Designing an antibody Fv against an acyl carrier protein

The surface this antibody covers, on an acyl carrier protein from Mycoplasmatota, is largely helical and rich in acidic side chains, with an exposed phenylalanine and a short loop between helices. Every structure and binding effect described here is computed rather than measured.

Target sequence: MEANKLQEIIEKIQNFTKSKVTMDSAFEDLKIDSLSLAEIVFDLEDKYGVTVADEDLMKIKKVKDIEEVFDKTLGK

Starting Fv: VH: QVQLVQSGAEVKKPGASVKVSCKASGYLFIIYSMHWVRQAPGQGLEWMGRIEIGSGDTKYAPRLQDRVTMTRDTSTSTVYMELSSLRSEDTAVYYCARSRGNGIDYWGQGTTVTVSS VL: DVVMTQSPLSLPVTLGQPASISCKSSQSVVNKYGPNALNWFQQRPGQSPRRLIYWASNLESGVPDRFSGSGSGTDFTLKISRVEAEDVGVYYCMQHLQEPLTFGQGTRLEIK

Computed backbone of the complex, before any changes:
Amino acid sequence: MEANKLQEIIEKIQNFTKSKVTMDSAFEDLKIDSLSLAEIVFDLEDKYGVTVADEDLMKIKKVKDIEEVFDKTLGK
Amino acid sequence: QVQLVQSGAEVKKPGASVKVSCKASGYLFIIYSMHWVRQAPGQGLEWMGRIEIGSGDTKYAPRLQDRVTMTRDTSTSTVYMELSSLRSEDTAVYYCARSRGNGIDYWGQGTTVTVSS
Amino acid sequence: DVVMTQSPLSLPVTLGQPASISCKSSQSVVNKYGPNALNWFQQRPGQSPRRLIYWASNLESGVPDRFSGSGSGTDFTLKISRVEAEDVGVYYCMQHLQEPLTFGQGTRLEIK
Repeated sequence: MEANKLQEIIEKIQNFTKSKVTMDSAFEDLKIDSLSLAEIVFDLEDKYGVTVADEDLMKIKKVKDIEEVFDKTLGK
Repeated sequence: QVQLVQSGAEVKKPGASVKVSCKASGYLFIIYSMHWVRQAPGQGLEWMGRIEIGSGDTKYAPRLQDRVTMTRDTSTSTVYMELSSLRSEDTAVYYCARSRGNGIDYWGQGTTVTVSS
Repeated sequence: DVVMTQSPLSLPVTLGQPASISCKSSQSVVNKYGPNALNWFQQRPGQSPRRLIYWASNLESGVPDRFSGSGSGTDFTLKISRVEAEDVGVYYCMQHLQEPLTFGQGTRLEIK
């Protein structure tokens, strides 16, 4: 995933927490609940015109998992 | 498996109310919205409204907003649509349909509501 | 409200021949990021609608690849490359850019 797309993802997540967001941050540690995480992912789906499989959505625990899931969905 | 299973057919008189249920299974219920769409005999599809499951927030079609109420029960993964002050033109098949950002992806089997005097 | 207009409303097709359905919106259905908020549904006789296409051109899982969607902004097309008997039914476009969600009138596809 391109660096500018990664930065956009981090900035979007940063709006949901006061803790500093990094690629290794766990959503549990950021105090981001599953509803807020879903909102973040759905906004990214809208942006990229794609749909993340529910099974992949359920596997997201850390910020970097979003990159992995979107790389898979976008064509690898 | 995503499944949306609706309650059975209803026959009502004008002026009554009907409450249709839609039980969801096989997915993360609280992160989707549920829409209700109806189809009069031989006619197209009419959006009635939706409920965001997580927040409970609703939006209704302006033509129906005085008569329709949508609720959900997260403990049973069930959405309800209640339509009051029924008229003969409310005779239709009523569908629940789930959505997220890419639109409506799954539909219930439909519930026939017949309003006759 | 965004008005969705389909043409034709009735589409008799010979088995094995292509079919094409037009959907035109009264205003752009492009979302703020660029994707088109446009679905296509198939409703077989006596059944619930089934999604065929999302984001105007993405084929739904389990839908045969003889179906395709194209277009952007206000003009959209659903194509069936070779019509089969199981394709009989009514086809609807729907915009979901804004509420109320609105559908086209439907296109009845029949085998002649």

Numbering is sequential along each chain. Binder residues are marked VH or VL, and unmarked residues are the target's. Each variant is built from and compared with the incumbent, the best design so far.

What affinity change should we expect from VH R100→V? A large predicted decrease. This CDR-H3 arginine rests against F42, forms salt bridges with E45 and D54, and hydrogen-bonds to the V52 backbone. Valine's short, uncharged side chain can make none of those polar links, and the variant cannot be placed reliably on the target.

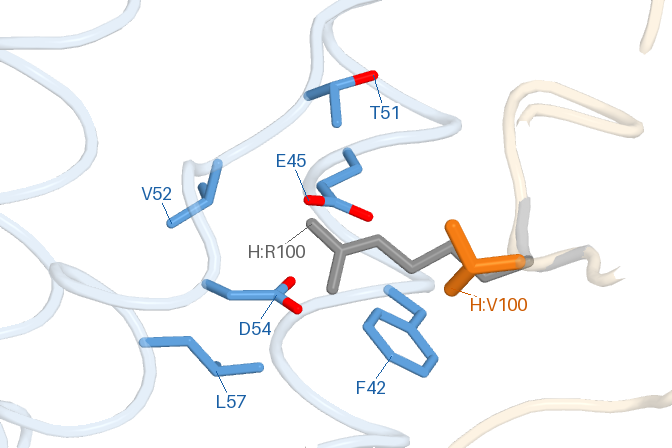
VH R100→V is laid onto the incumbent's pose, with the old side chain gray, the new one orange, and target residues including F42, E45 and D54 blue. In every panel, a dashed line is a polar contact in that particular model; a bond that most other predictions lack is treated as absent in the text.

Does VL Y33→H hurt binding? Yes, badly, the prediction says. The CDR-L1 tyrosine lies along D43, D46 and K47 and hydrogen-bonds to D43. Histidine may be too short to do both jobs, though its pose is too uncertain to tell.

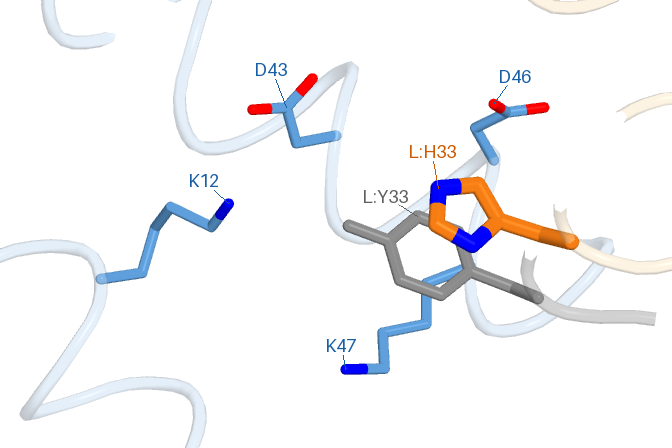
VL Y33→H is shown beside D43, D46 and K47.

Is modelled binding worse or better with VH R100→L? Far worse. Leucine reaches further than valine, yet again no dependable pose emerges. Extra hydrocarbon apparently cannot replace arginine's charge and hydrogen bonding.

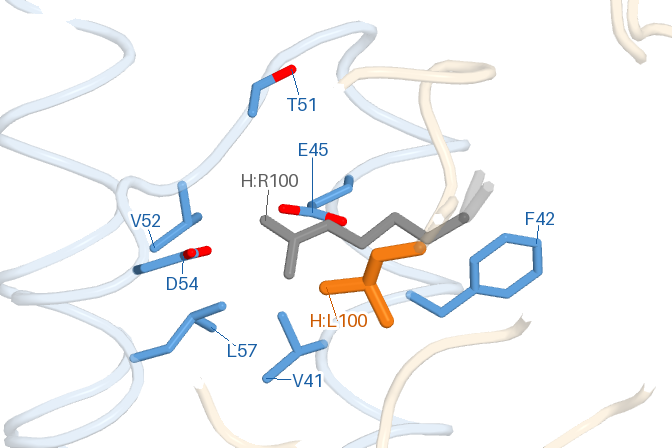
VH R100→L appears among F42, E45, V52 and D54.

Is the VH R100→I/VL Y33→L variant predicted to bind more strongly than the incumbent? No, much more weakly. It removes both the salt-bridging arginine and the tyrosine that bonds to D43, and its placement is unresolved. We cannot divide the blame between the swaps.

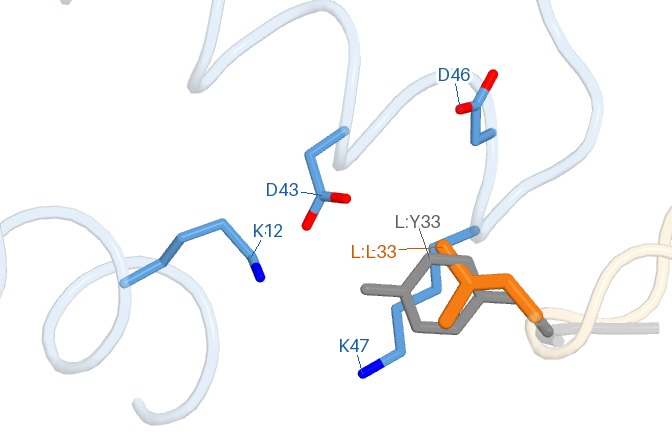
VL Y33→L is overlaid on the incumbent's pose near D43, D46 and K47.

Would you expect VH R100→K to bind less or more avidly than the incumbent? More avidly, by prediction, and it becomes the incumbent. Lysine keeps the contact with F42, the E45 salt bridge and the V52 backbone bond. It gives up D54, but lies against E45 and hydrogen-bonds to T51.

Elsewhere, VH I31 gains contact with L35, VH Y32 with F42 and VL Y54 with T51, while VH L28 leaves M58. A slimmer cation may let the whole interface settle differently.

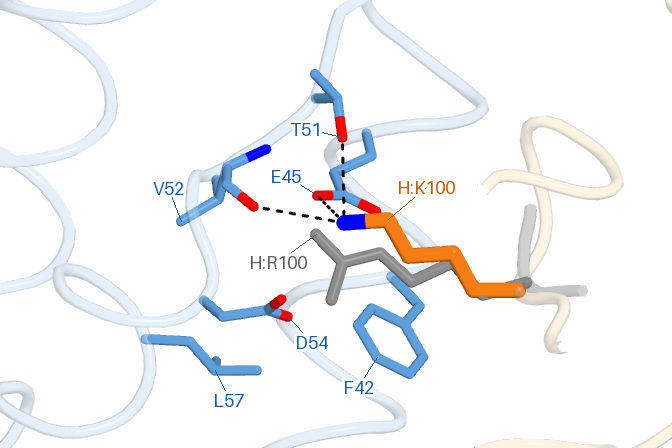
VH R100→K is drawn with F42, E45, T51, V52 and D54.

How would you describe the impact of VH G101→R on computed binding? Negative, most likely. This CDR-H3 glycine only grazes D46, whereas arginine reaches F42 and pairs with D43. However, VL Y33 loses its bond to D43, VL N31 its bond to the D46 backbone, and VH K100 its packing against E45. The new contacts seem to cost more than they return here.

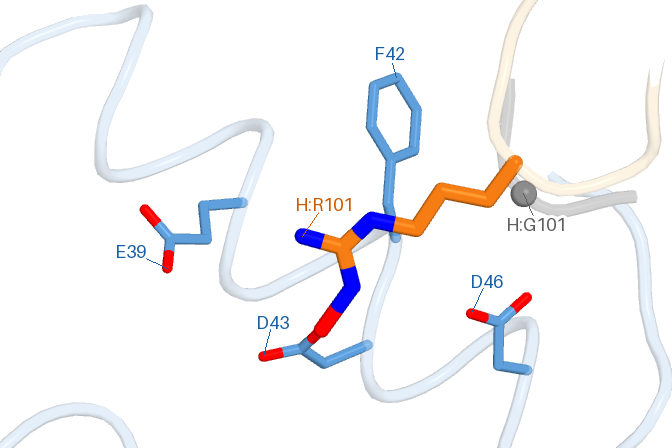
VH G101→R is shown with E39, F42, D43 and D46.

What is the expected affinity change for VL N58→L? A decrease. The CDR-L2 asparagine hydrogen-bonds to the backbone of G49 in the target's loop, while leucine merely brushes G49 and V50. VH L28 regains M58, but that apparently does not repay the lost bond.

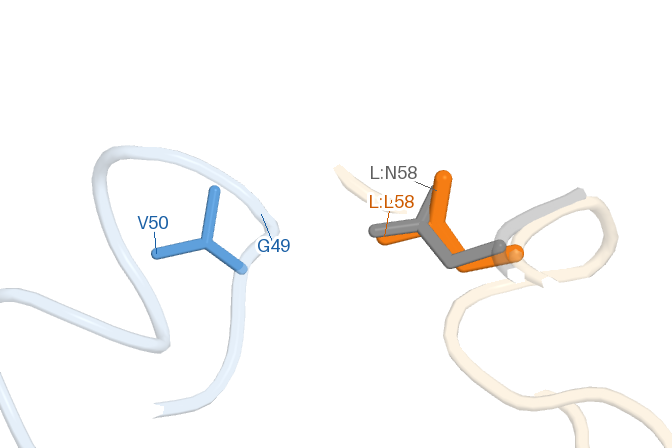
VL N58→L sits beside G49 and V50.

Does VL W55→Q hurt predicted binding? Yes, severely. The CDR-L2 tryptophan covers D46, G49 and V50 and bonds to the V50 backbone. With glutamine there is no trustworthy pose. It can still donate hydrogen bonds, so the broad ring is probably what is missed.

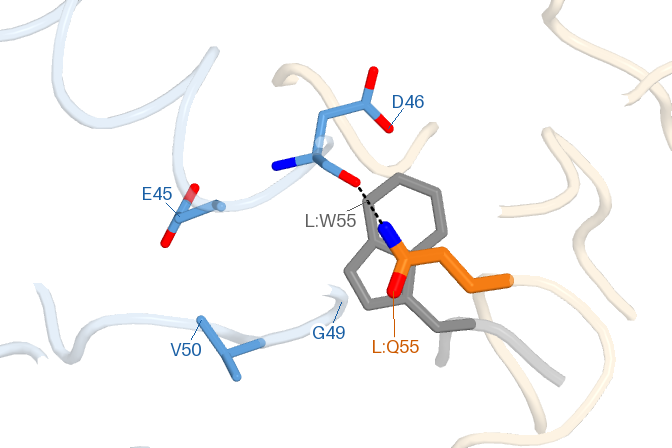
VL W55→Q appears with D46, G49 and V50.

Is binding worse or better with VH Y32→F? Better, as modelled, and the swap is carried forward. The CDR-H1 ring stays against F42 but loses its hydrogen bond to D54, and VH L28 returns to M58. Perhaps that bond was worth little, since hydroxyl and carboxylate must both shed water to make it.

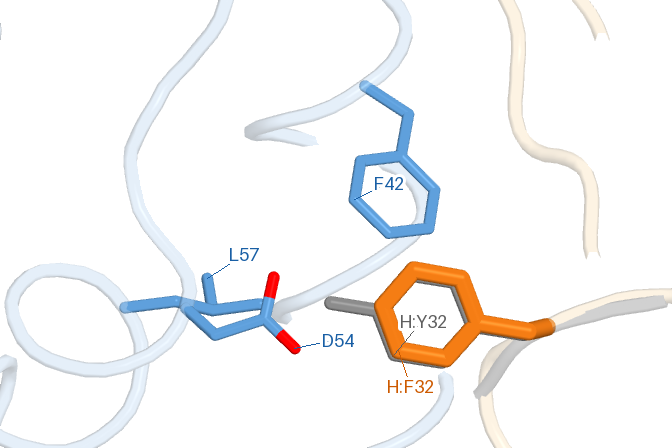
VH Y32→F is drawn near F42, D54 and L57.

Is the VH L28→I/VH K100→G variant a stronger binder than the incumbent? No, it is predicted to be far weaker. In the incumbent, the CDR-H1 leucine touches M58 and the lysine engages F42, E45 and V52. The variant has no convincing placement. Losing the lysine is the likelier cause, although neither swap is tested alone.

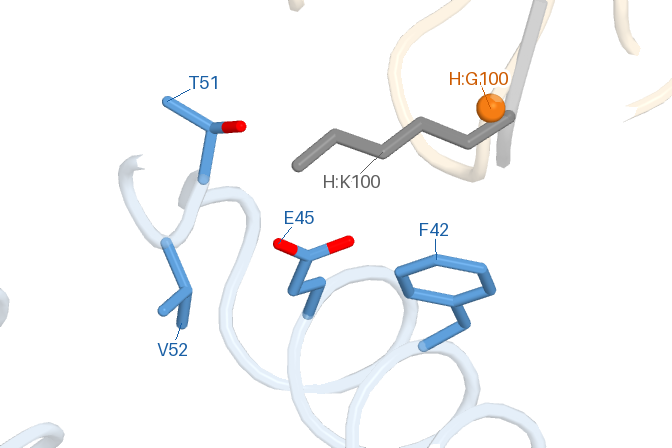
VH K100→G is superimposed on the incumbent's pose beside F42, E45 and V52.

Can you tell me whether VH G101→R/VH G103→N binds less or more avidly than the incumbent? More avidly in the prediction, so both CDR-H3 swaps are kept. Where glycine hardly reached D46, arginine now forms salt bridges with E39, D43 and D46 and leans on F42 and D43, a good match for this acidic helix. The asparagine skims T51, from a position that had no steady contact. VL Y33 gains a bond to K12 and VL P35 meets K47, while VH N102 loses its bond to T51.

Recall that this arginine alone lowered predicted binding. The asparagine may reshape the loop to accommodate it, but VH F32 has also arrived since then, so no single swap earns the credit.

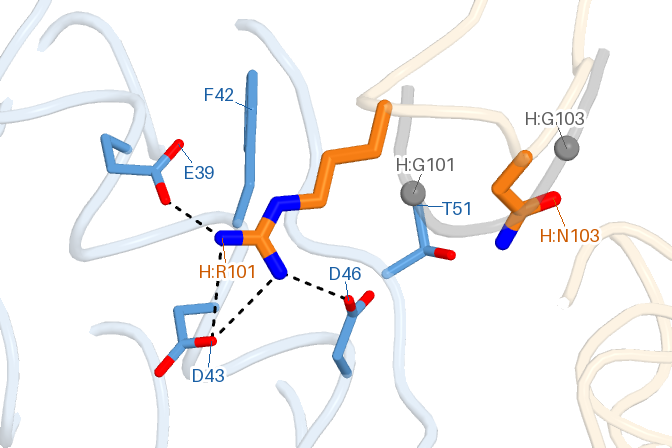
VH G101→R/VH G103→N is shown with E39, F42, D43, D46 and T51.

How would you judge the impact of VH L28→F/VH K100→M on modelled binding? Negative, most likely. Phenylalanine keeps M58 and adds S34. Methionine keeps F42 but lacks lysine's links to E45 and V52. Their loss plausibly outweighs the added packing, though the two effects are not separated.

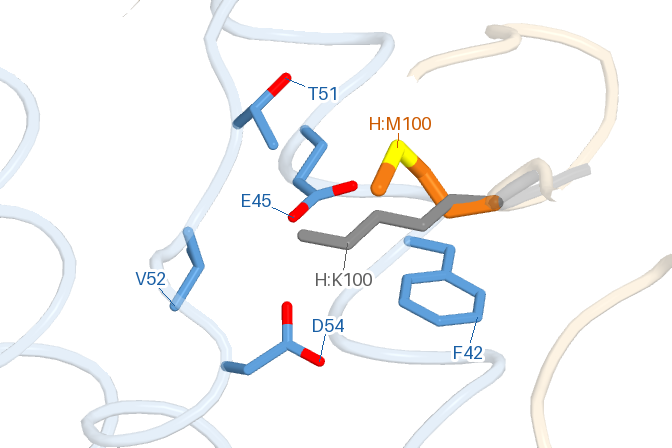
VH K100→M appears beside F42, E45 and V52.

What change in affinity is expected for VL P35→Q? None to speak of, so the incumbent stays. The CDR-L1 proline rests on K47 and G49. Glutamine keeps both, adds Y48 and bonds to the K47 backbone. Its greater flexibility may offset those gains.

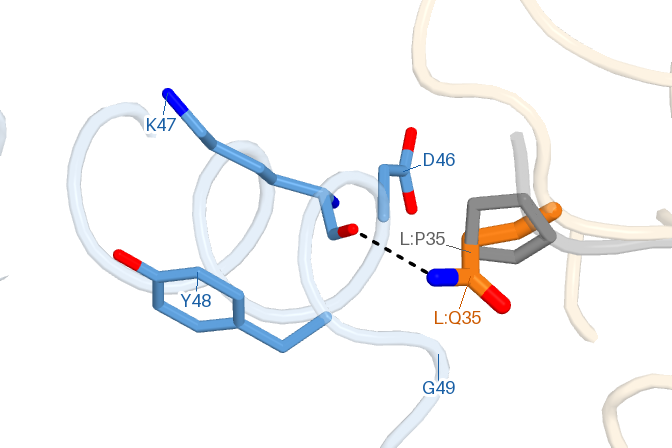
VL P35→Q is drawn with K47, Y48 and G49.

Does VH K100→V hurt binding? Yes, computed binding falls steeply. Valine still touches F42, but the E45 salt bridge and V52 backbone bond are gone. This suggests that covering F42 is only part of the position's job.

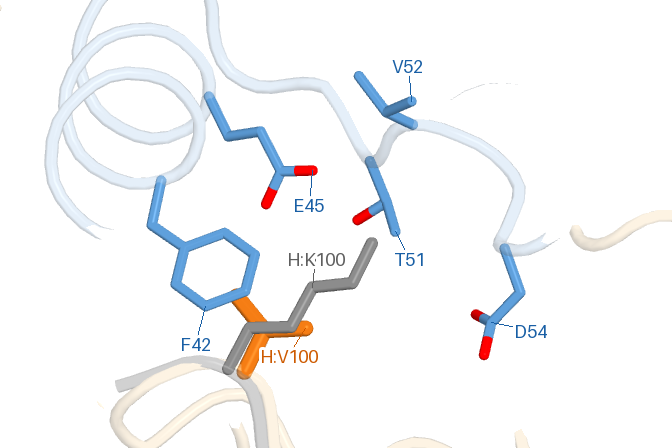
VH K100→V is shown among F42, E45 and V52.

Is predicted binding worse or better with VL P35→N? Neither; it is about the same, and proline stays. Asparagine keeps G49 and trades packing against K47 for hydrogen bonds to the D46 and K47 backbones, apparently an even exchange.

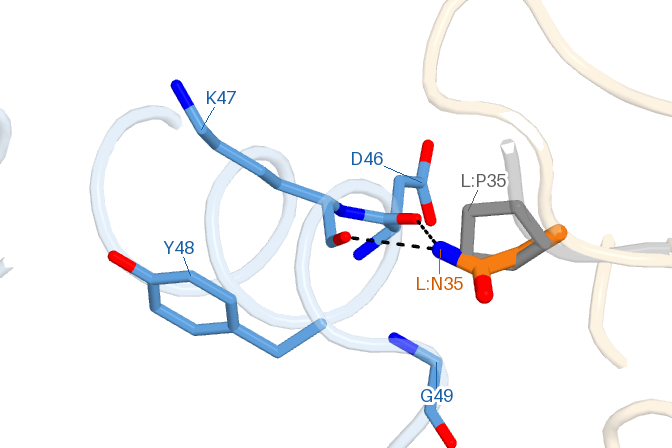
VL P35→N appears next to D46, K47 and G49.

The best design overall carries VH Y32→F/VH R100→K/VH G101→R/VH G103→N, with VL unchanged. It is predicted to bind far better than the start, through a confidently modelled interface.

Final Fv: VH: QVQLVQSGAEVKKPGASVKVSCKASGYLFIIFSMHWVRQAPGQGLEWMGRIEIGSGDTKYAPRLQDRVTMTRDTSTSTVYMELSSLRSEDTAVYYCARSKRNNIDYWGQGTTVTVSS VL: DVVMTQSPLSLPVTLGQPASISCKSSQSVVNKYGPNALNWFQQRPGQSPRRLIYWASNLESGVPDRFSGSGSGTDFTLKISRVEAEDVGVYYCMQHLQEPLTFGQGTRLEIK

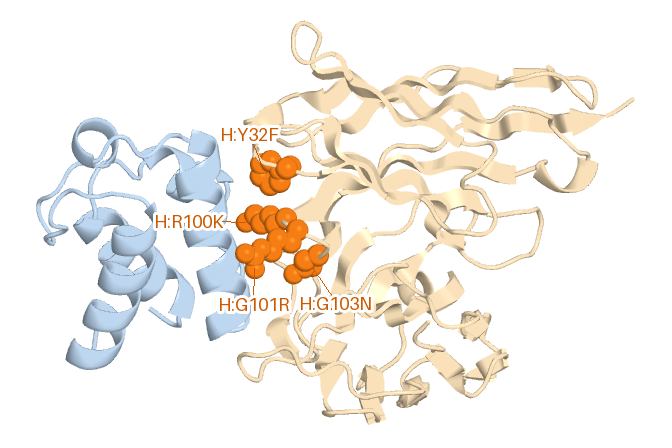
The final complex shows the target in pale blue and the binder in pale orange, with side chains that differ from the start as orange spheres.

What, then, does this target want? The predictions favor well-placed positive charges facing its acids: VH K100 at E45, VH R98 at D54, and VH R101 at E39, D43 and D46, the last in the company of VH N103 and VH F32. Beside them they favor nonpolar packing, with VH I31 and VH F32 on F42 and VH L28 on M58. On VL they favor the large aromatics VL Y33 and VL W55, which both pack and hydrogen-bond, and the amide of VL N58 against the loop backbone. VL position 35 accepts proline, glutamine or asparagine about equally.

They argue against an uncharged residue at VH position 100, smaller side chains in place of those VL aromatics, and the assumption that an added contact must improve binding.